# Mutating a nanobody against urease accessory protein UreE

The target was bacterial urease accessory protein UreE: MININERTWPTKKPAASLTLPFESRQKSRLRVMLDNGEEAGLFLPRGTLLRGGDCLLAEDGRVILVKAAAESTSTAYSSDPLLLMKACYHLGNRHIPVQIGENFVRYQHDHVLNDMIAAFGLKVKHELAPFEPESGAYHSHNHGGHHQSHSHDH

The starting nanobody, numbered sequentially along its chain, was: QVQLVESGGGLVQPGGSLRLSCAASGFLFSSSAMNWVRQPPGKGLEWVSGIRQDGNDKTYADSVEGRFTIIRDNDKKMVYLQMTSLKTEDTAVYYCAKDYWANYDLETDEWKASSEGQGTQVTVSS

Here is the predicted structure of the unmutated complex.
Amino acid sequence: MININERTWPTKKPAASLTLPFESRQKSRLRVMLDNGEEAGLFLPRGTLLRGGDCLLAEDGRVILVKAAAESTSTAYSSDPLLLMKACYHLGNRHIPVQIGENFVRYQHDHVLNDMIAAFGLKVKHELAPFEPESGAYHSHNHGGHHQSHSHDH
Amino acid sequence: QVQLVESGGGLVQPGGSLRLSCAASGFLFSSSAMNWVRQPPGKGLEWVSGIRQDGNDKTYADSVEGRFTIIRDNDKKMVYLQMTSLKTEDTAVYYCAKDYWANYDLETDEWKASSEGQGTQVTVSS
Repeated sequence: MININERTWPTKKPAASLTLPFESRQKSRLRVMLDNGEEAGLFLPRGTLLRGGDCLLAEDGRVILVKAAAESTSTAYSSDPLLLMKACYHLGNRHIPVQIGENFVRYQHDHVLNDMIAAFGLKVKHELAPFEPESGAYHSHNHGGHHQSHSHDH
Repeated sequence: QVQLVESGGGLVQPGGSLRLSCAASGFLFSSSAMNWVRQPPGKGLEWVSGIRQDGNDKTYADSVEGRFTIIRDNDKKMVYLQMTSLKTEDTAVYYCAKDYWANYDLETDEWKASSEGQGTQVTVSS
């Protein structure tokens, strides 16, 4: 099993690829299977988020291309920016990781969330797609006590 | 939809300089890595240069390192390729690319463009 300890910016064509869903791409220590069937161990710095197109340096000197796996997502479409902002606000308030595009918002498929977002007036499609949510917010969403503290003090 | 419009190509003598421009629209530009790729006459596409979302990390193919500089302006949604010390082997159609490596298939050695820009022709000839 080869160890992969760091990200790198590619200076040459990658020698292998690694296809992972979002949940796996946010883990710093993970046993994975390269797309060629070779086992590898990820030992990245804590808090590393891998995006499709990122590269990793394996201990044998190979450059490994990260690909975002297609996964079960819901994509909410609108040409109205206010509807997209409303969707982002309510999903963010529920600590849902959100991918933001110019005419869409994407989140992991959830029937309850779909109904809520559709009720705002956005067109929601369930589709298999790469999921690349905004960074930062979901790394700090483990502050449920923060909400409880505000609620209990008032 | 994604739109990438390349410009700034032309005919230049060896040793000359050109600056290519790419105007981007239809996507969240500041969240995408941007790249230049080129297609020499009678050959397949080859990657030239890339720049990360915030402009801090830049990389170059060995054949152009030290001669080309990639620059991005997130406010104007522009990416540039400053080319100097041009050689006849730099003759190609140059394309701007969104998230090149994310759309690259290692097994087929193919890049799937998110849009079909016309590119800009660079001809280096004495």

All structures and binding effects here were computed, and only experiments could confirm them.

## Step 1: L28F/T59V

The L28F/T59V variant's engagement with the target was predicted to fade. In the starting binder, Leu28 grazed target Ile100, Glu102 and Glu134, while Thr59 rested against target Trp9. The mutations enlarged the first side chain and removed the hydroxyl from the second, but the variant had no reliable pose to show which mattered. The starting design remained the incumbent.

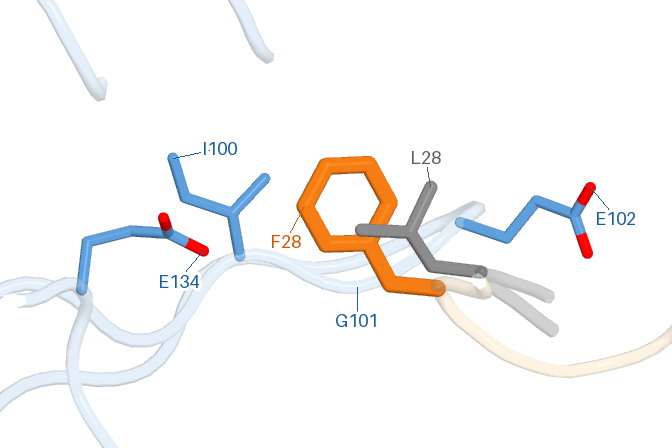
L28F is shown near target Ile100, Gly101, Glu102 and Glu134, with the old side chain gray, the new one orange and target residues blue. Each close-up shows one of several predicted models, with close polar atoms joined by dashes; the text counts only contacts that most of the models share.

## Step 2: G26Y/R52I

For G26Y/R52I, the computed verdict was strongly detrimental. Binder Gly26 had only brushed target Glu102, whereas Arg52 lay against target Trp9 and formed a salt bridge with target Asp54. Isoleucine cannot make that bridge, and tyrosine restricts a backbone that glycine leaves flexible. Either might have hurt, but the variant could not be placed confidently.

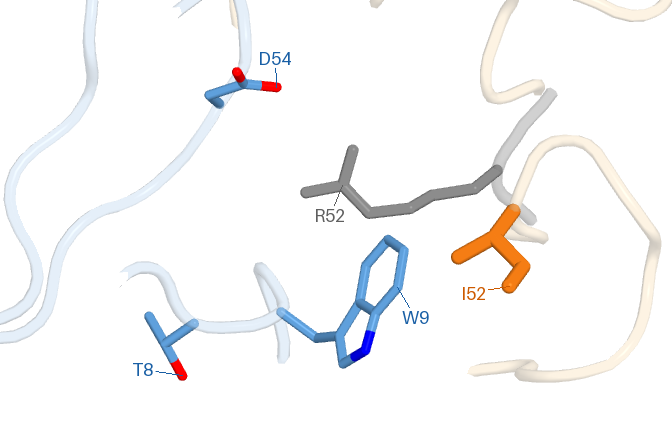
R52I is shown with target Thr8, Trp9 and Asp54.

## Step 3: D57I/L106F/D109S

The binder was modified through D57I/L106F/D109S, and its predicted affinity fell sharply. Binder Leu106 had nestled against target Lys13, Pro14, Ala16 and Ser17, Asp109 had paired with target Lys13, and Asp57 had skimmed target Trp9. No dependable pose emerged. A rigid ring may have fitted poorly where leucine sat, though losing two negative charges could also have contributed.

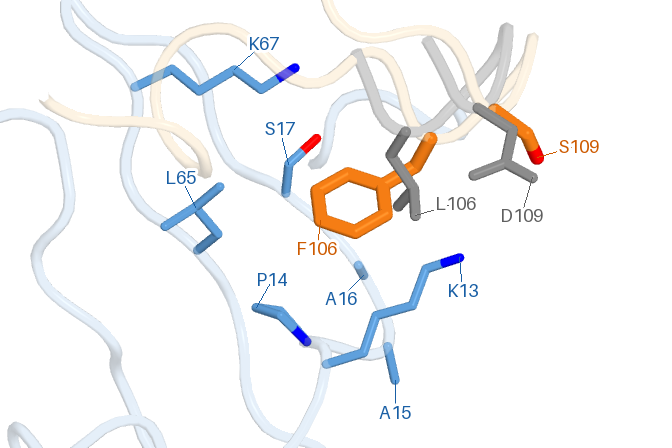
L106F and D109S appear beside target Lys13 through Ser17, Leu65 and Lys67.

## Step 4: A33N/T59H/W111Y

Given A33N/T59H/W111Y, the variant was expected to surpass the incumbent in binding, and all three mutations were carried forward. Binder His59 reached target Pro10 as well as the Trp9 that threonine had touched, plausibly because its flat ring suited those cyclic side chains. Binder positions 33 and 111 made no persistent contact before or after, although indirect effects remained possible. The gain came despite the loss of a salt bridge between binder Lys77 and target Glu102.

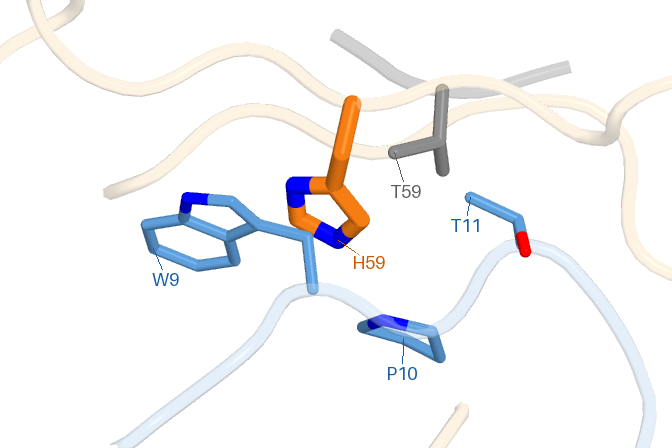
T59H is shown with target Trp9, Pro10 and Thr11.

## Step 5: H59T/Y100L/W101F

With H59T/Y100L/W101F in place, modelled binding was far worse than the incumbent's. Binder Trp101 had lain against target Pro10, Pro14 and Gly53, while Tyr100 had no lasting contact. Prolines pack well on broad aromatic faces, so shrinking Trp101 while removing the His59 ring may have sacrificed useful surface. There was no trustworthy pose to check this against.

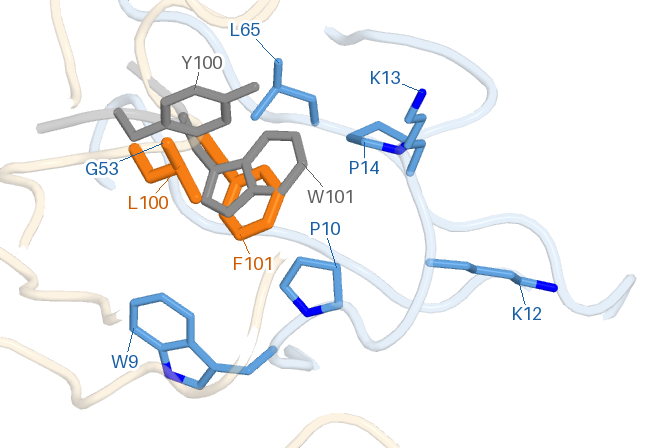
W101F and Y100L appear among target Trp9, Pro10, Pro14 and Gly53.

## Step 6: H59F/W101Y

H59F/W101Y was evaluated for its effect on binding, and the prediction was strongly unfavorable. Both binder positions stayed aromatic, yet the variant could not be positioned with confidence. Aromatic character alone was apparently insufficient around target Trp9, Pro10 and Pro14, where ring size or polar atoms may also have mattered.

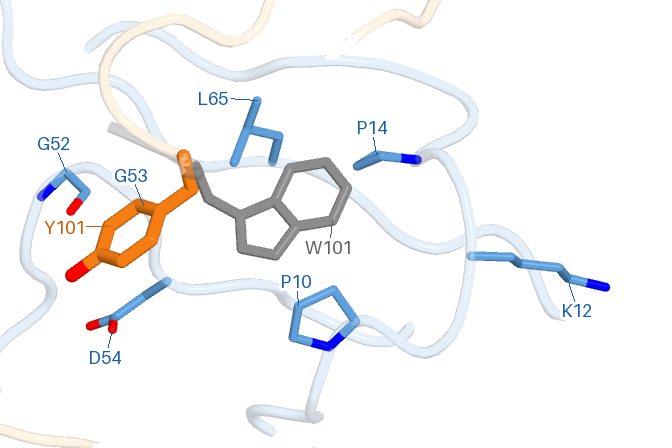
W101Y is shown near target Pro10, Pro14 and Gly53, with the variant laid onto the earlier design's pose.

## Step 7: H59T/W101Y

The H59T/W101Y variant's hold on the target was predicted to weaken greatly. Binder Thr59 kept target Trp9 but lost Pro10. In a shifted pose, binder Tyr101 left target Gly53, touched Pro10, Lys12, Lys13, Pro14 and Leu65, and hydrogen-bonded to the Lys13 backbone.

Binder Asn33 gained a hydrogen bond to target Asp54, and binder Trp47 and Tyr100 met target Trp9 and Pro10, respectively, while binder Leu106 lost target Lys13. These contacts did not readily explain so large a drop, a reminder that new contacts need not mean a better fit.

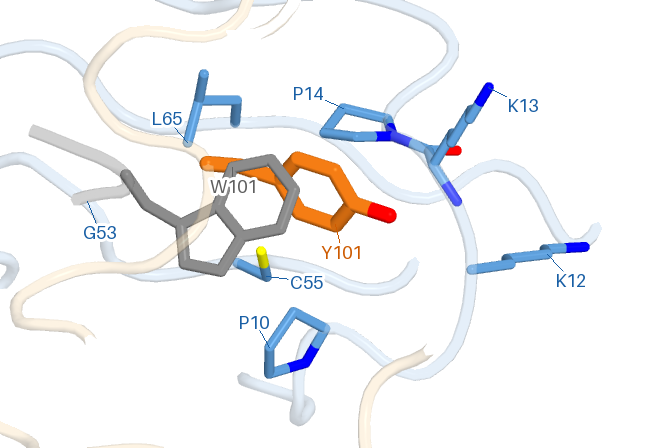
W101Y is shown with target Pro10, Lys12, Lys13, Pro14, Gly53 and Leu65.

## Step 8: F27N/S31K/Y104M

The computed verdict on F27N/S31K/Y104M was detrimental. Binder Asn27 packed against and hydrogen-bonded to target Glu102, which phenylalanine had only grazed. Binder Lys31 replaced serine's hydrogen bond to target Glu134 with a salt bridge and also bonded to the target Ile100 backbone. Binder Met104 lost tyrosine's faint contacts with target Lys13, Pro14, Leu65 and Lys67.

The pose shifted too: binder Trp101 traded target Gly53 for Lys13, and binder Leu106 traded target Ala16 for Leu65. That disturbance may have outweighed the polar gains.

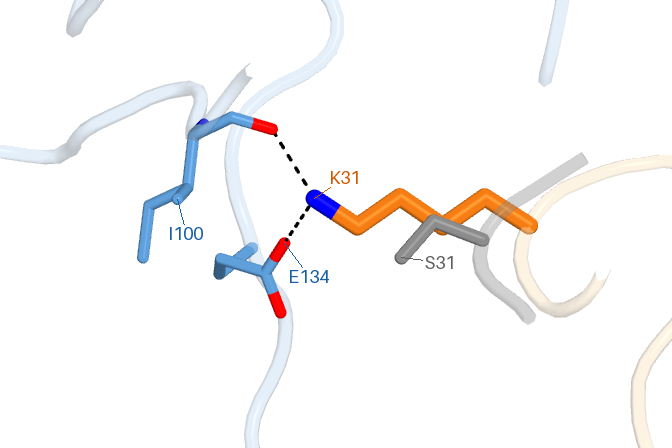
S31K is shown with target Ile100 and Glu134.

## Step 9: H59T/W101F

When the binder was altered through H59T/W101F, its predicted affinity fell steeply. As in step 5, no reliable pose was found, but this time binder Tyr100 was intact. Y100L was therefore unnecessary for a large loss, which pointed to the binder rings covering target Trp9, Pro10, Pro14 and Gly53.

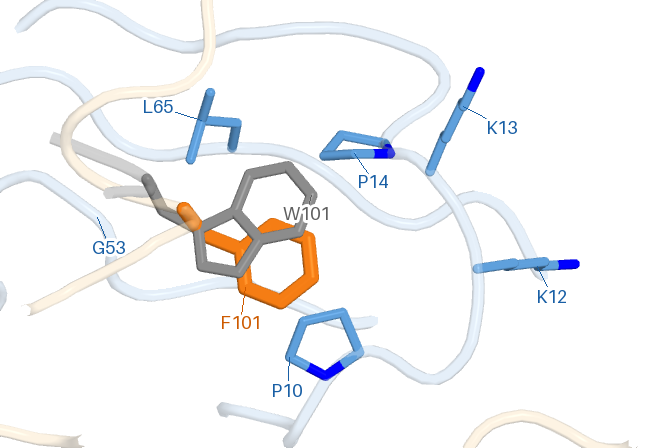
W101F appears beside target Pro10, Pro14, Gly53 and Leu65.

## Step 10: R52K/D57N/Y104R

Given R52K/D57N/Y104R, the variant was expected to fall far short of the incumbent in binding. Binder Arg52 and Asp57 had both leaned on target Trp9, with Arg52 also bridging to target Asp54 and lying near target Arg7. Binder Tyr104 had sat lightly by target Lys13 and Lys67. Making the binder more positive near these basic residues may have caused repulsion, though no credible pose was available to confirm it.

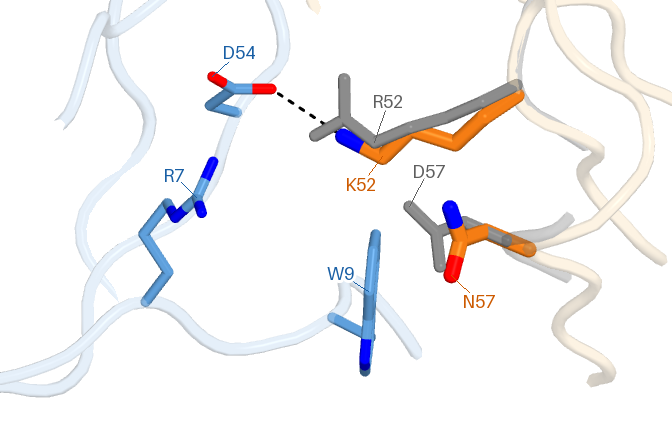
R52K and D57N are shown with target Arg7, Trp9 and Asp54.

## Step 11: L28T/H59T

With L28T/H59T in place, the target was predicted to be engaged less well than by the incumbent. Binder Thr28 lost leucine's contact with target Ile100, and binder Thr59 retained target Trp9 without Pro10. Binder Asn33 picked up target Trp9, and a backbone hydrogen bond linked binder Tyr104 with target Lys67, but these apparently did not offset the reduced packing.

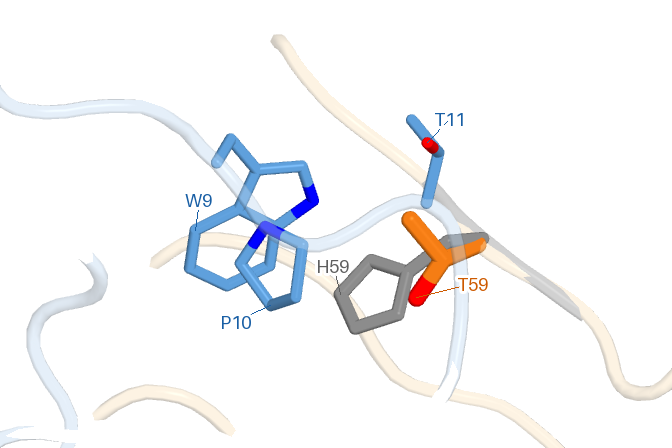
H59T is shown near target Trp9, Pro10 and Thr11, with the old binder laid onto the new pose.

## Step 12: L28T/S30Y/H59T

L28T/S30Y/H59T was assessed for binding, and the computed call was neutral, so the incumbent stayed. Binder Thr28 left target Ile100 and merely brushed Gly101 and Glu102, while binder Thr59 again touched only target Trp9. S30Y, the sole difference from step 11, seemed to recover the deficit, but position 30 made no stable contact that explained why. The tolerance of H59T here suggested that replacing binder Trp101 drove the large losses in steps 5, 7 and 9.

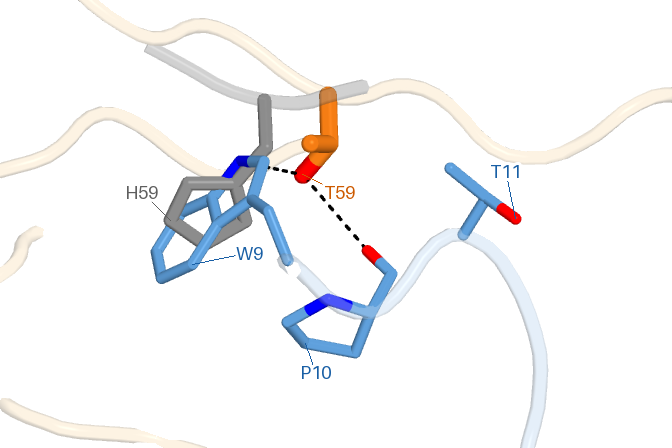
H59T appears beside target Trp9, Pro10 and Thr11.

## Step 13: L28F/D57S

The L28F/D57S variant's engagement with the target was predicted to intensify, and it became the incumbent. Binder Phe28 spread across target Ile100, Gly101 and Glu102, where leucine had covered only Ile100. Binder Ser57 touched target Trp9 more lightly than aspartate had. Broader packing by the ring was a plausible benefit, but L28F had also featured in the loss at step 1, so the accompanying mutations mattered.

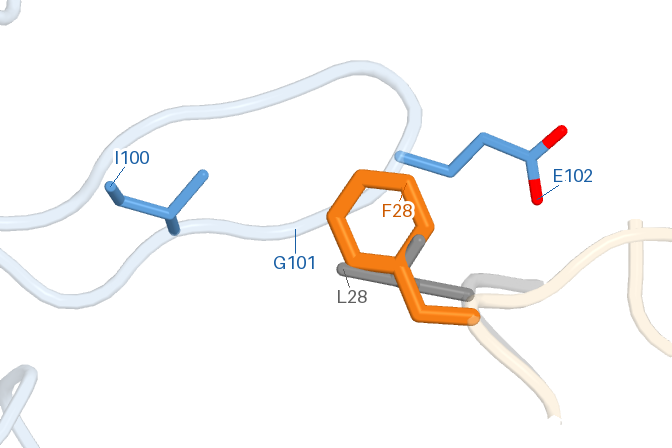
L28F is shown with target Ile100, Gly101 and Glu102.

## Step 14: R52V/G55P

For R52V/G55P, the computed verdict was beneficial, and both mutations were kept. Binder Arg52 had already lost its bridge to target Asp54, and valine preserved the packing against target Trp9 without a charge. Binder position 55 made no steady contact as either residue, though proline may have stiffened the loop. Binder Asp62 gained a hydrogen bond to target Thr11, while binder Asp109 lost its salt bridge to target Lys13. Isoleucine and lysine at position 52 had been tried with different companions and with the Asp54 bridge present, which might explain the contrast.

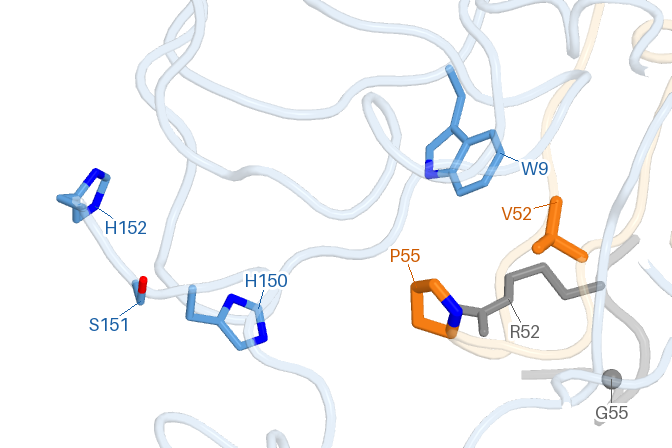
R52V and G55P are shown with target Trp9, His150, Ser151 and His152.

## Step 15: F28T/W101Y

The binder was changed through F28T/W101Y, and its modelled affinity dropped sharply. Binder Phe28 had covered target Ile100 and Gly101, and binder Trp101 still lay on target Pro10, Pro14 and Gly53. The variant had no convincing pose, but smaller side chains plausibly weakened both patches. Keeping binder His59 did not prevent the loss.

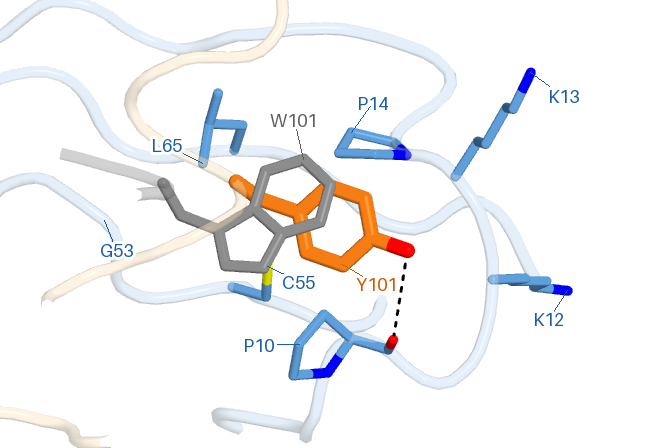
W101Y appears among target Pro10, Lys13, Pro14 and Gly53.

## Step 16: F27R/W101I

Given F27R/W101I, the variant was expected to bind far less well than the incumbent. Binder Phe27 had scarcely touched target Glu102, making the loss of binder Trp101 the likelier cause, since isoleucine offers the target's prolines no flat face. Without a reliable pose, this remained an inference.

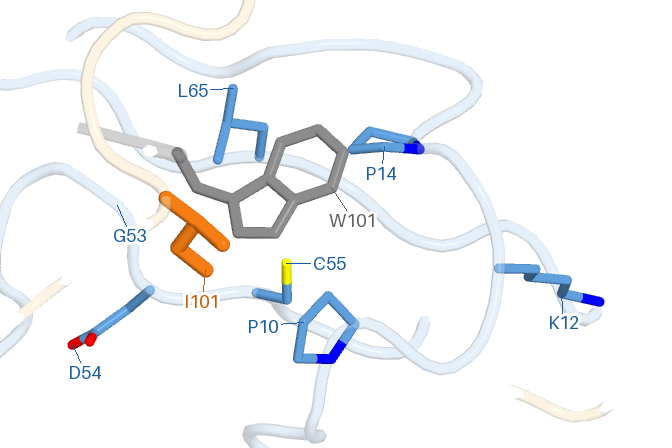
W101I is shown with target Pro10, Pro14, Gly53 and Leu65.

## The final design and what UreE wants

The best design came from step 14, carried L28F/A33N/R52V/G55P/D57S/T59H/W111Y, and was predicted to bind far better than the start, with a confidently modelled interface.

Its sequence was: QVQLVESGGGLVQPGGSLRLSCAASGFFFSSSNMNWVRQPPGKGLEWVSGIVQDPNSKHYADSVEGRFTIIRDNDKKMVYLQMTSLKTEDTAVYYCAKDYWANYDLETDEYKASSEGQGTQVTVSS

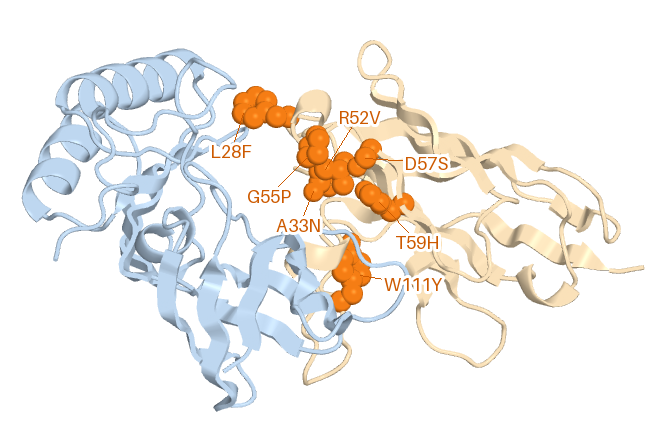
The final complex is shown with the target pale blue, the binder pale orange and side chains that differ from the start as orange spheres.

The predictions favored packing along the target loop from Trp9 to Pro14. Above all, they favored tryptophan at binder position 101, against target Pro10, Pro14 and Gly53. Every variant with phenylalanine, tyrosine or isoleucine there fared far worse, although each carried other mutations.

In the favored design, target Trp9 met a compact valine at binder position 52 and a histidine at 59 that both packed and hydrogen-bonded. Binder Trp47 covered target Pro10 and Thr11, and binder Asp62 supplied a polar partner for Thr11. The binder's aliphatic Leu106 lay on target Lys13, Pro14 and Ala16, and its aromatic Phe28 covered a second patch at target Ile100 and Gly101.

The predictions argued against shrinking Trp101 and, more tentatively, against enlarging Leu106, adding positive charge near the target's basic residues, or gaining polar bonds at the cost of a shifted pose. Salt bridges appeared less important than well-fitted packing, since the design improved while losing those it began with.